# Shaping an antibody against ThiS, one trial at a time

Let's begin with an arginine. It sits on a loop of our target, the thiamine biosynthesis protein ThiS from Flexivirga, and its positive charge meets acidic side chains from both halves of our binder, an antibody Fv.

Here is the target: MHEVTVRYWAAAQAAAGTHEERLTAADLGQLRDAALHAHPGLESVLRMSSFLLDGRRVDGSAALPADSIVEVLPPFAGG

And here is the starting design: VH: QVQLQQPGAELVKPGASVKLSCKASGYNFLQSWIHWVKQRPGHGLEWIGEIFPLFDTINYNEKIQKKATLTADKSSSTAFMQLSSLTSEDSAVYYCARGEGTAGMDVWGAGTTVTVSS VL: DILLTQSPAILSVSPGERVSFSCRASQSVSDLLHWYQQRTNGSPRLLIKYVSESVSGIPSRFSGSGSGTDFTLSINSVESEDIANYYCQQDESIPETFGSGTKLEIK

In silico complex, binder last:
Amino acid sequence: MHEVTVRYWAAAQAAAGTHEERLTAADLGQLRDAALHAHPGLESVLRMSSFLLDGRRVDGSAALPADSIVEVLPPFAGG
Amino acid sequence: QVQLQQPGAELVKPGASVKLSCKASGYNFLQSWIHWVKQRPGHGLEWIGEIFPLFDTINYNEKIQKKATLTADKSSSTAFMQLSSLTSEDSAVYYCARGEGTAGMDVWGAGTTVTVSS
Amino acid sequence: DILLTQSPAILSVSPGERVSFSCRASQSVSDLLHWYQQRTNGSPRLLIKYVSESVSGIPSRFSGSGSGTDFTLSINSVESEDIANYYCQQDESIPETFGSGTKLEIK
Repeated sequence: MHEVTVRYWAAAQAAAGTHEERLTAADLGQLRDAALHAHPGLESVLRMSSFLLDGRRVDGSAALPADSIVEVLPPFAGG
Repeated sequence: QVQLQQPGAELVKPGASVKLSCKASGYNFLQSWIHWVKQRPGHGLEWIGEIFPLFDTINYNEKIQKKATLTADKSSSTAFMQLSSLTSEDSAVYYCARGEGTAGMDVWGAGTTVTVSS
Repeated sequence: DILLTQSPAILSVSPGERVSFSCRASQSVSDLLHWYQQRTNGSPRLLIKYVSESVSGIPSRFSGSGSGTDFTLSINSVESEDIANYYCQQDESIPETFGSGTKLEIK
């Protein structure tokens, strides 16, 4: 199991209560589960978010290399 | 109000390039996706690609012969698509559209009609 | 790539009728399926997001349903202003894809 850095933006940052943390996950599915476990308030936000792996958009099957950075990009609520 | 402004038309010669603009206003340009969509006359919608301006993250439709280069200028809140090596098959309306998260494309430009004529 | 197949290609109905548009995905798109309207000479307009979620400014006669691979857009009482092409779109997988479209005609 690898550790990765997760960065939360906008509504995800608010729901997680932090901008950045390290989580153990080998793929994006495990990352979603770990983030939700640590921050139950992320449930709806994670479902609506797009995800970047080291600056590249990925889908739910993506493998996560150790020490990679995942950005959580939810809908931006603002005008 | 949220807007995406596109020029209405571009007339170009085969083999040339054109750079299409999409000026955003009324929202946080940096933290939303800008999508580009092609529509040939009498055809459906074809996704070209997307850019997330904060990180300059770009994804292209790999199925389509790469004709497009996407960029964003943060200071002017403007996204660009350059189309290169133009042929008559590139004659189409090109839309830009805003996408937030995975919530679909909720704001569309009026589209730029590109005509490639010999 | 996820192929979205819309059927039929053309729907022809009378004013006031209920109409349904079908979208079938080649693999699951979970709930990341959205619907758009495009009137002649107009830009696409988002009608329904996340299968069934309403969009601000869209008349309540539009609704969506479905899950997984089979999705439906419905208009419960068609009006003349609904003459347009209708597209589904998925955001589950890159590249994002649109359906082939269904044209709505009013008899």

Every structure and binding effect we discuss is computed, and none is measured. Numbering runs sequentially along each chain. Binder residues carry HC for heavy chain or LC for light chain, and unlabelled residues belong to the target.

Our arginine is Arg57, initially salt-bridged to HC Glu50, LC Asp91 and LC Glu96. Nearby, the antibody's CDR-H2 loop covers the strand residues Trp9, Leu52, Glu71 and Leu73, while CDR-H3 reaches Met48, Pro75 and Phe76. Each trial makes substitutions in the running best and is compared with it.

## Trial 1: HC L54F/A103L

The bottom line on HC L54F/A103L is improved predicted binding, and both substitutions carry forward. In CDR-H2, HC Phe54 lies against Trp9, as the leucine does before it. In CDR-H3, HC Ala103 has no lasting contact, whereas leucine reaches Met48 and Pro75. Covering those nonpolar side chains plausibly helps, though we cannot divide the credit.

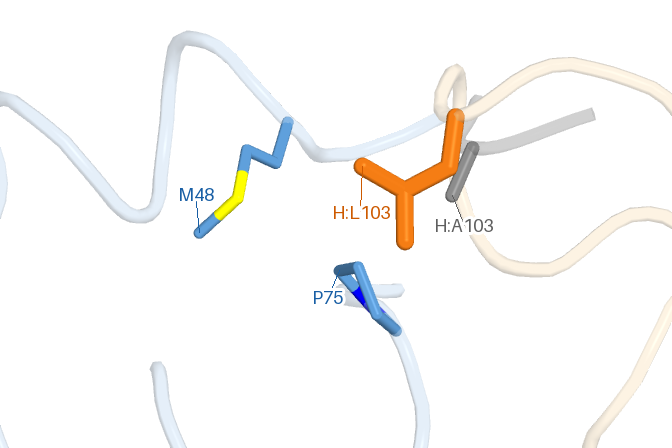
HC A103L beside Met48 and Pro75, with the old side chain gray, the new one orange and target residues blue. Here and below, any dashes link polar atoms that lie close in one sampled model; the description keeps to bonds found in a majority of the models.

## Trial 2: HC L103Y

Next is HC L103Y; relative to the running best, predicted binding deteriorates. Tyrosine touches Met48 and Pro75 just as leucine does, so the contacts alone don't explain it. Perhaps a rigid ring with a polar tip fits this patch less comfortably. We keep leucine.

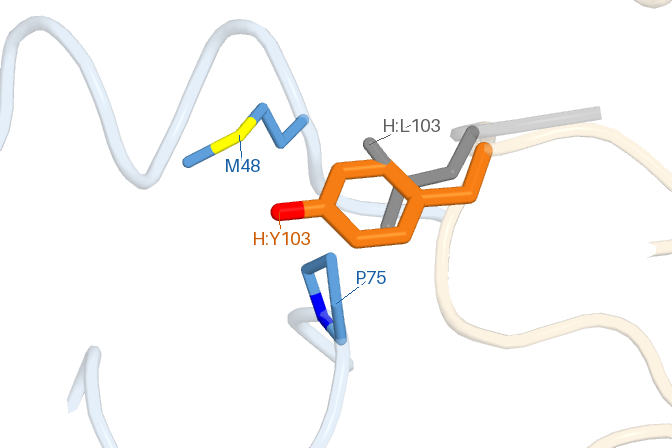
HC L103Y with the target's Met48 and Pro75.

## Trial 3: HC E50Q

Our model estimates that HC E50Q leaves binding about the same. This CDR-H2 residue stays against Arg57, trading its salt bridge for a hydrogen bond. The charge seems dispensable here, perhaps because the light chain's acids already balance the arginine. The running best retains glutamate.

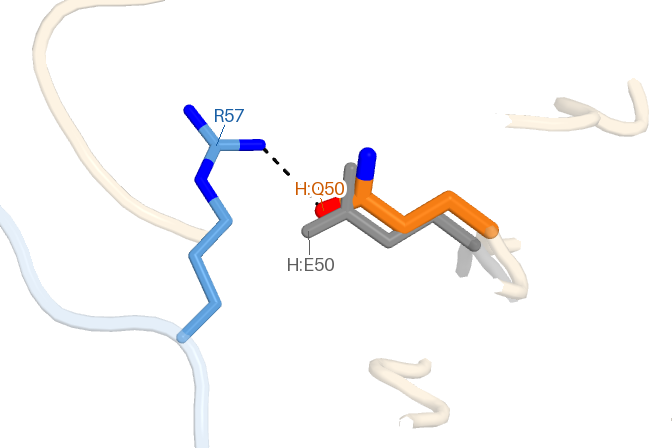
HC E50Q with the target's Arg57.

## Trial 4: HC Q31H/G101D

Carrying HC Q31H/G101D, the modelled complex appears far less stable than the running best. Beforehand, HC Gln31 in CDR-H1 rests on Phe76, and HC Gly101 in CDR-H3 grazes a surface including Met48, Ser50, Leu73 and Pro75. The variant cannot be placed reliably, so its contacts are unknown. Aspartate may force charge into a cramped spot, but histidine could contribute too. Neither stays.

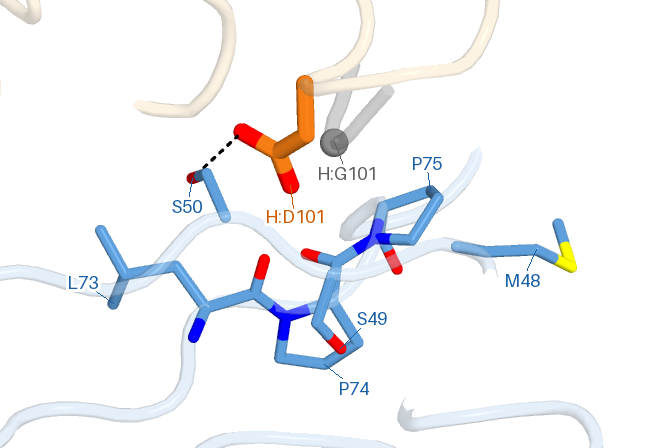
HC G101D among Met48, Ser49, Ser50, Leu73, Pro74 and Pro75.

## Trial 5: HC T57Y/LC Y50G

Following HC T57Y/LC Y50G, the antibody is expected to bind far less tightly, and we drop both. In the running best, HC Thr57 in CDR-H2 touches Leu52 and hydrogen-bonds to the Gly55 backbone, while LC Tyr50 in CDR-L2 covers Arg47 and Met48. We get no trustworthy arrangement afterward. Crowding at the first position and lost packing at the second are both plausible.

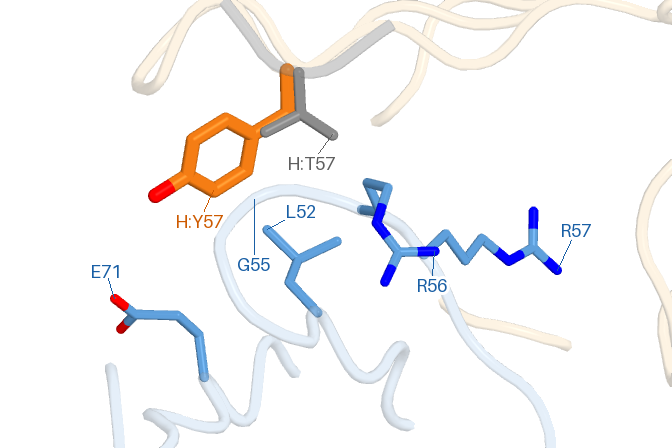
HC T57Y near the target's Leu52, Gly55, Arg56, Arg57 and Glu71.

## Trial 6: HC F55H

HC F55H leaves us with a much weaker predicted binder. HC Phe55, in CDR-H2, spans Trp9, Leu52 and Glu71; with histidine, the binding geometry becomes uncertain. Because this substitution comes alone, we can assign it the loss. A smaller, more polar ring probably covers this largely hydrophobic surface poorly. Phenylalanine stays.

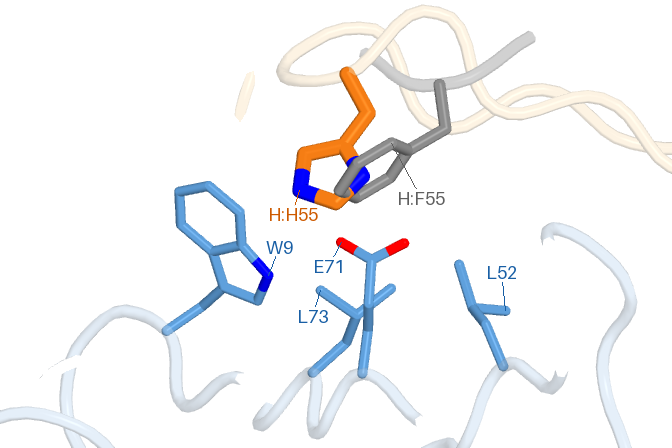
HC F55H with Trp9, Leu52, Glu71 and Leu73.

## Trial 7: HC G101D/T102N

The verdict on HC G101D/T102N is much poorer predicted binding, so neither is kept. Next to the glycine in CDR-H3, HC Thr102 leans on Met48 and hydrogen-bonds to the backbone of Arg47 and Met48. The variant has no dependable placement. Backbone bonds need a close approach, which either substitution might disturb. Notice that aspartate again comes with a partner, so its own effect remains unresolved.

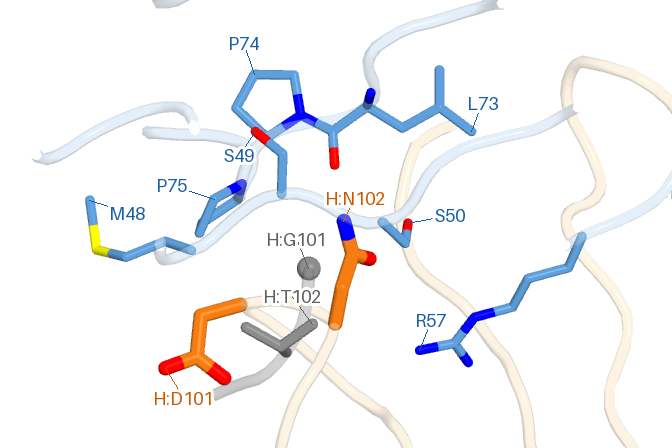
HC G101D/T102N laid onto the earlier design's pose, with Met48 through Ser50, Arg57 and Leu73 through Pro75.

## Trial 8: HC F55H/LC D91K

Now take HC F55H/LC D91K; against the running best, computed binding deteriorates sharply. LC Asp91, in CDR-L3, pairs with Arg57, which a lysine would be expected to repel. But the new geometry is unresolved, and replacing HC Phe55 with histidine already does great damage alone, so we learn little about the lysine. We discard both.

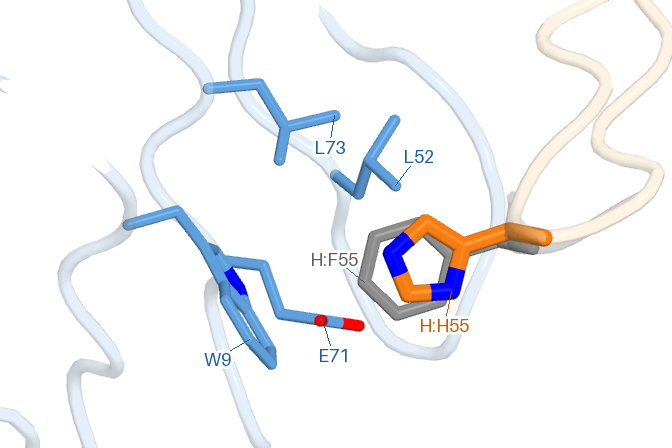
HC F55H beside the target's Trp9, Leu52, Glu71 and Leu73.

## Trial 9: HC N28Y/E100I

Our model estimates that HC N28Y/E100I greatly diminishes binding. HC Asn28 in CDR-H1 touches Phe76, while HC Glu100 in CDR-H3 lies along Pro75 and Phe76, hydrogen-bonding to the latter's backbone. Isoleucine's side chain cannot make that bond, and tyrosine adds bulk. Without a reliable structure for the variant, either explanation stays open. The running best stands.

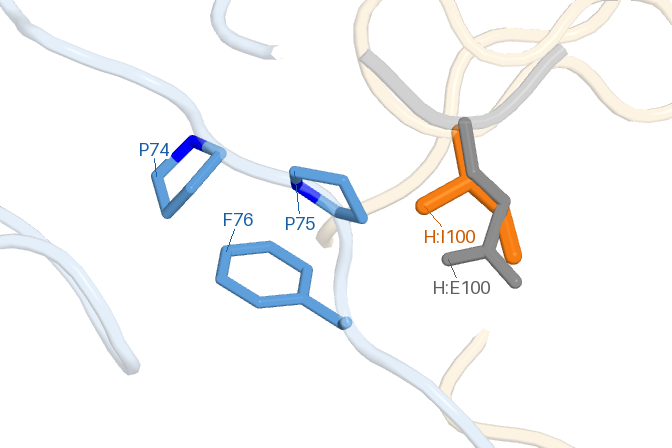
HC E100I with Pro74, Pro75 and Phe76.

## Trial 10: HC E50N/LC D31R

With HC E50N/LC D31R, the predicted complex appears less stable than the running best, and we keep neither. Both original residues form salt bridges, HC Glu50 with Arg57 and LC Asp31, in CDR-L1, with Arg47. Where their replacements sit is uncertain. Since glutamine is tolerated at HC position 50, lost charge there is an unconvincing explanation. Asparagine's shorter reach, or repulsion between LC Arg31 and Arg47, seems likelier.

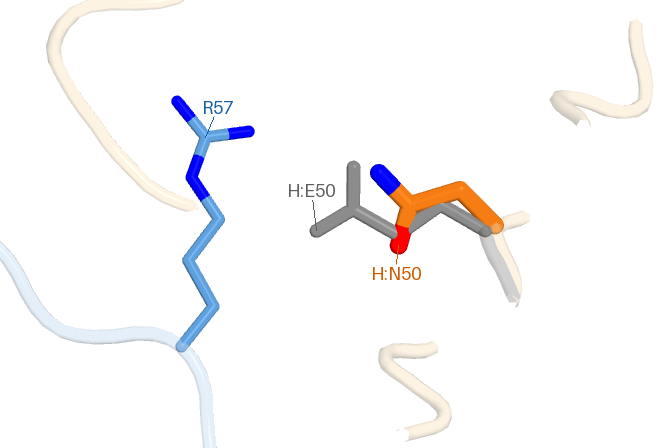
HC E50N with the target's Arg57.

## Trial 11: HC Q31F

HC Q31F makes the antibody a far stronger predicted binder, and this becomes the running best. Glutamine touches only Phe76, whereas phenylalanine engages Trp9 as well. HC Glu100 gives up its packing against Phe76, apparently an affordable price. The likely lesson is that a hydrophobic ring suits the space between these target aromatics better than a polar amide does.

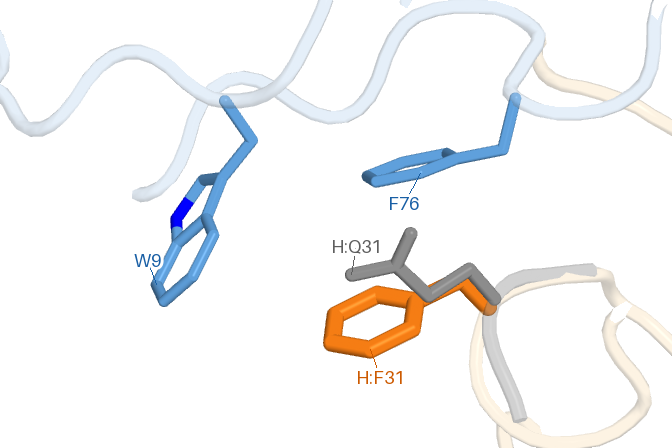
HC Q31F with Trp9 and Phe76.

## Trial 12: HC F55Y/LC S93W

The bottom line on HC F55Y/LC S93W is poorer predicted binding. HC Tyr55 gains a hydrogen bond to Glu71 but loses phenylalanine's contacts with Trp9 and Leu73. In CDR-L3, LC Ser93 only brushes Asp59, while tryptophan rests on Asp59 and Ser61. LC Ile94 also engages Asp59, and HC Glu100 loses a bond to the Ala77 backbone. The additions apparently fail to repay the losses, and neither substitution stays.

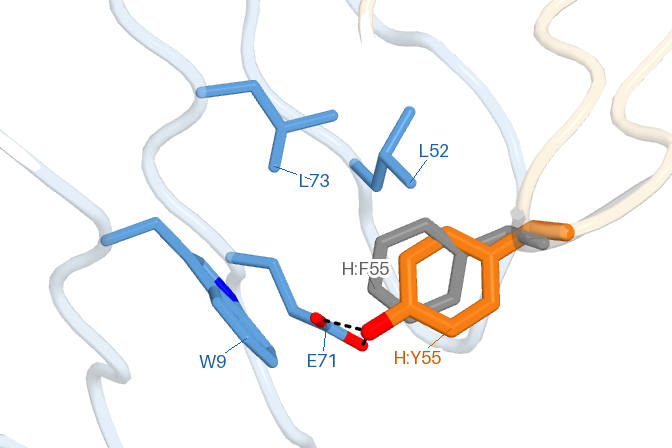
HC F55Y with Trp9, Leu52, Glu71 and Leu73.

## Trial 13: HC R98I/G101I

We turn to HC R98I/G101I; relative to the running best, predicted binding falls steeply. HC position 98, in CDR-H3, has no persistent target contact before or after. HC Ile101 leaves the glycine's neighbours and merely skims Arg57, while HC Glu100 and HC Thr102 lose bonds to the backbone of Phe76, Ala77 and Arg47. That suggests a displaced loop, which either substitution could cause. Both are dropped.

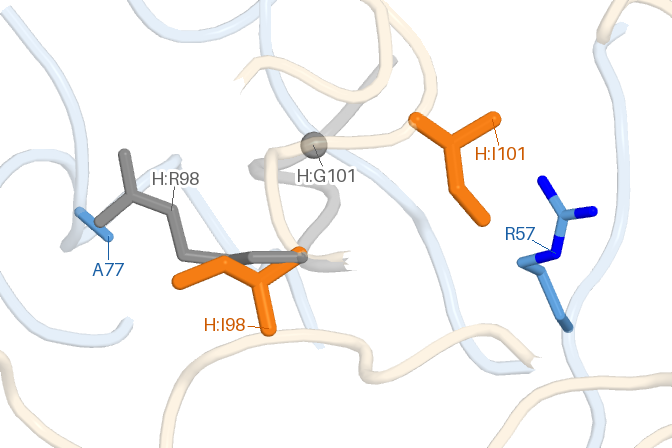
HC R98I/G101I with Arg57 and Ala77, the old binder laid onto the new pose.

## Trial 14: LC E92Y

By our model's estimate, LC E92Y makes essentially no difference to binding. This CDR-L3 glutamate hardly reaches Asp59; tyrosine settles against Gly60, and LC Ile94 gains a backbone hydrogen bond to Asp59. Extra contact at this edge seems to buy little, so glutamate remains.

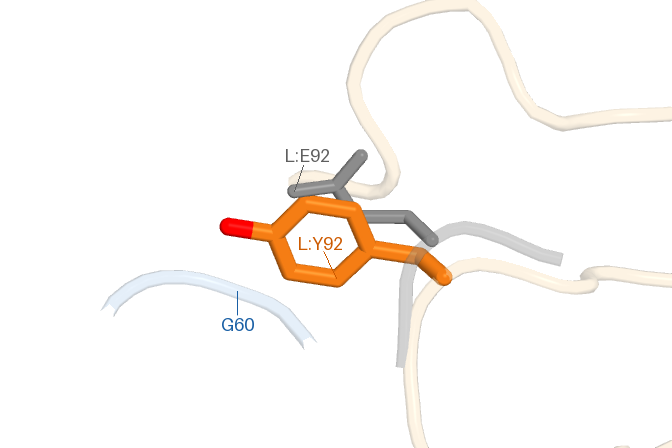
LC E92Y with the target's Gly60.

## Trial 15: HC G101S/LC D31I

Carrying HC G101S/LC D31I, the computed complex looks far less stable than the running best. Serine adds hydrogen bonds to the backbone of Met48, Ser50 and Leu73, and presses against Pro74 and Pro75. LC Ile31 touches Arg47 but cannot keep aspartate's salt bridge, and HC Thr102 and LC Tyr50 lose their hold on Arg47 too. Releasing that arginine may outweigh the new bonds, or serine itself may strain the loop. We keep neither.

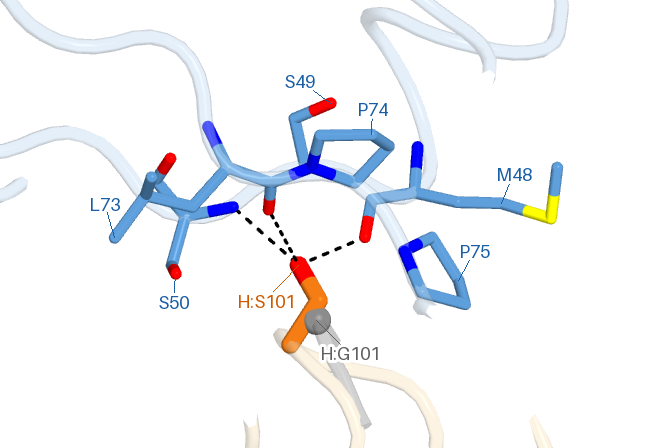
HC G101S among Met48, Ser49, Ser50, Leu73, Pro74 and Pro75.

## Trial 16: HC F55V/LC Y50F

After HC F55V/LC Y50F, the antibody is predicted to bind much less tightly, and the running best stands. LC Phe50 preserves tyrosine's packing with Arg47 and Met48. HC Val55, however, only grazes Leu52, giving up Trp9, Glu71 and Leu73. HC Phe31 also loses Trp9, and HC Glu100 its bond to Ala77. The contacts point toward valine being too short, although the pair doesn't isolate it.

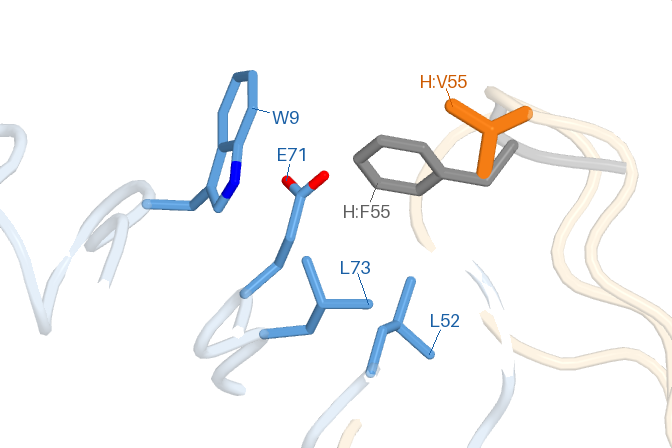
HC F55V with Trp9, Leu52, Glu71 and Leu73.

## Trial 17: HC W33F/T57S

HC W33F/T57S gives us a much stronger predicted binder, and both substitutions carry forward. In CDR-H1, HC Phe33 gives up tryptophan's hydrogen bond to Ser50 and its contact with Leu52, lying against Ser50 and Arg57. HC Ser57 keeps threonine's bond to the Gly55 backbone, adds one to the Arg57 backbone and touches Leu52.

More hydrogen bonds appear elsewhere: HC Asn59 with the Arg57 backbone, and the backbones of HC Gly101 and LC Ile94 with Ser50 and Asp59, respectively. Smaller side chains may let the surfaces settle closer, but the credit belongs to the pair.

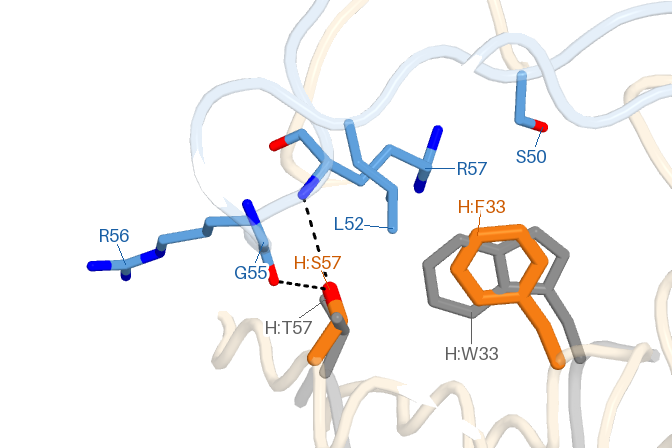
HC W33F/T57S with the target's Ser50, Leu52, Gly55, Arg56 and Arg57.

## Trial 18: HC F55I/LC Y50I

The verdict on HC F55I/LC Y50I is far poorer predicted binding. HC Ile55 touches Leu52 and Gly55 but misses Trp9, Glu71 and Leu73, while LC Ile50 loses steady contact with the target. The LC Asp31 salt bridge to Arg47 also goes, along with HC Ser57's packing on Leu52 and HC Glu100's bond to Ala77. Branched side chains seem unable to match the rings' reach, though we cannot apportion the loss. Neither stays.

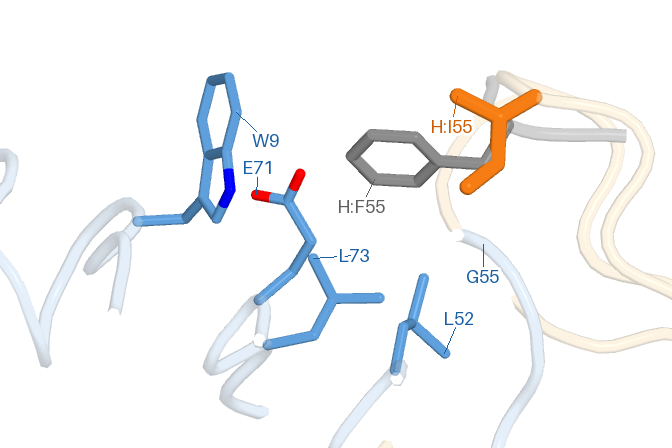
HC F55I with Trp9, Leu52, Gly55, Glu71 and Leu73.

## The resulting design

The overall best comes from trial 17. It carries HC Q31F/W33F/L54F/T57S/A103L, has a confidently modelled interface, and is predicted to bind far better than the start.

Here is its sequence: VH: QVQLQQPGAELVKPGASVKLSCKASGYNFLFSFIHWVKQRPGHGLEWIGEIFPFFDSINYNEKIQKKATLTADKSSSTAFMQLSSLTSEDSAVYYCARGEGTLGMDVWGAGTTVTVSS VL: DILLTQSPAILSVSPGERVSFSCRASQSVSDLLHWYQQRTNGSPRLLIKYVSESVSGIPSRFSGSGSGTDFTLSINSVESEDIANYYCQQDESIPETFGSGTKLEIK

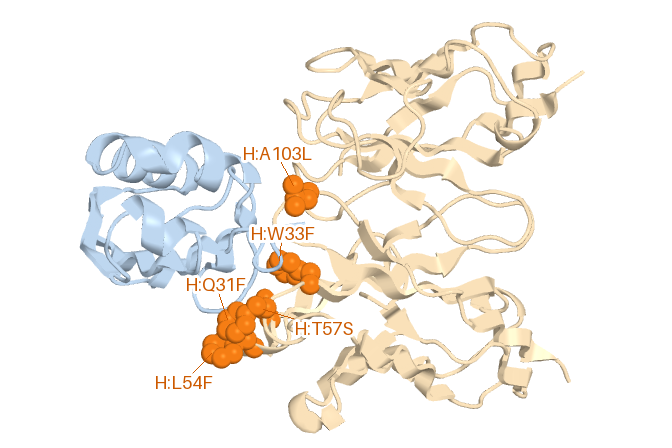
The whole final complex, with the target pale blue, the binder pale orange and side chains that differ from the start as orange spheres.

## What this target wants

First, the predictions favor hydrophobic rings around Trp9. Our clearest evidence is for phenylalanine at HC 31, which also reaches Phe76, and at HC 55, which extends over Leu52, Glu71 and Leu73. At HC 103, beside Pro75, they prefer leucine to tyrosine.

Second, they favor room for backbone hydrogen bonds. That means phenylalanine at HC 33 together with serine at HC 57, and a CDR-H3 that retains HC Glu100, HC Gly101 and HC Thr102. Every variant replacing that glycine fares far worse, though always alongside another substitution.

Third, the favored design meets the target's arginines with acids. Arg57 pairs with LC Asp91, LC Glu96 and HC Glu50, where glutamine also serves. Arg47 pairs with LC Asp31 and LC Glu53, with the ring of LC Tyr50 alongside.

So what should we avoid? The predictions argue against histidine at HC 55 and, less directly, against tyrosine or branched side chains there. Paired substitutions also caution against bulk at HC 101, removing the ring at LC 50, and positive charge facing either arginine. And we should be wary of gaining new contacts at the expense of those with Trp9 or Arg47.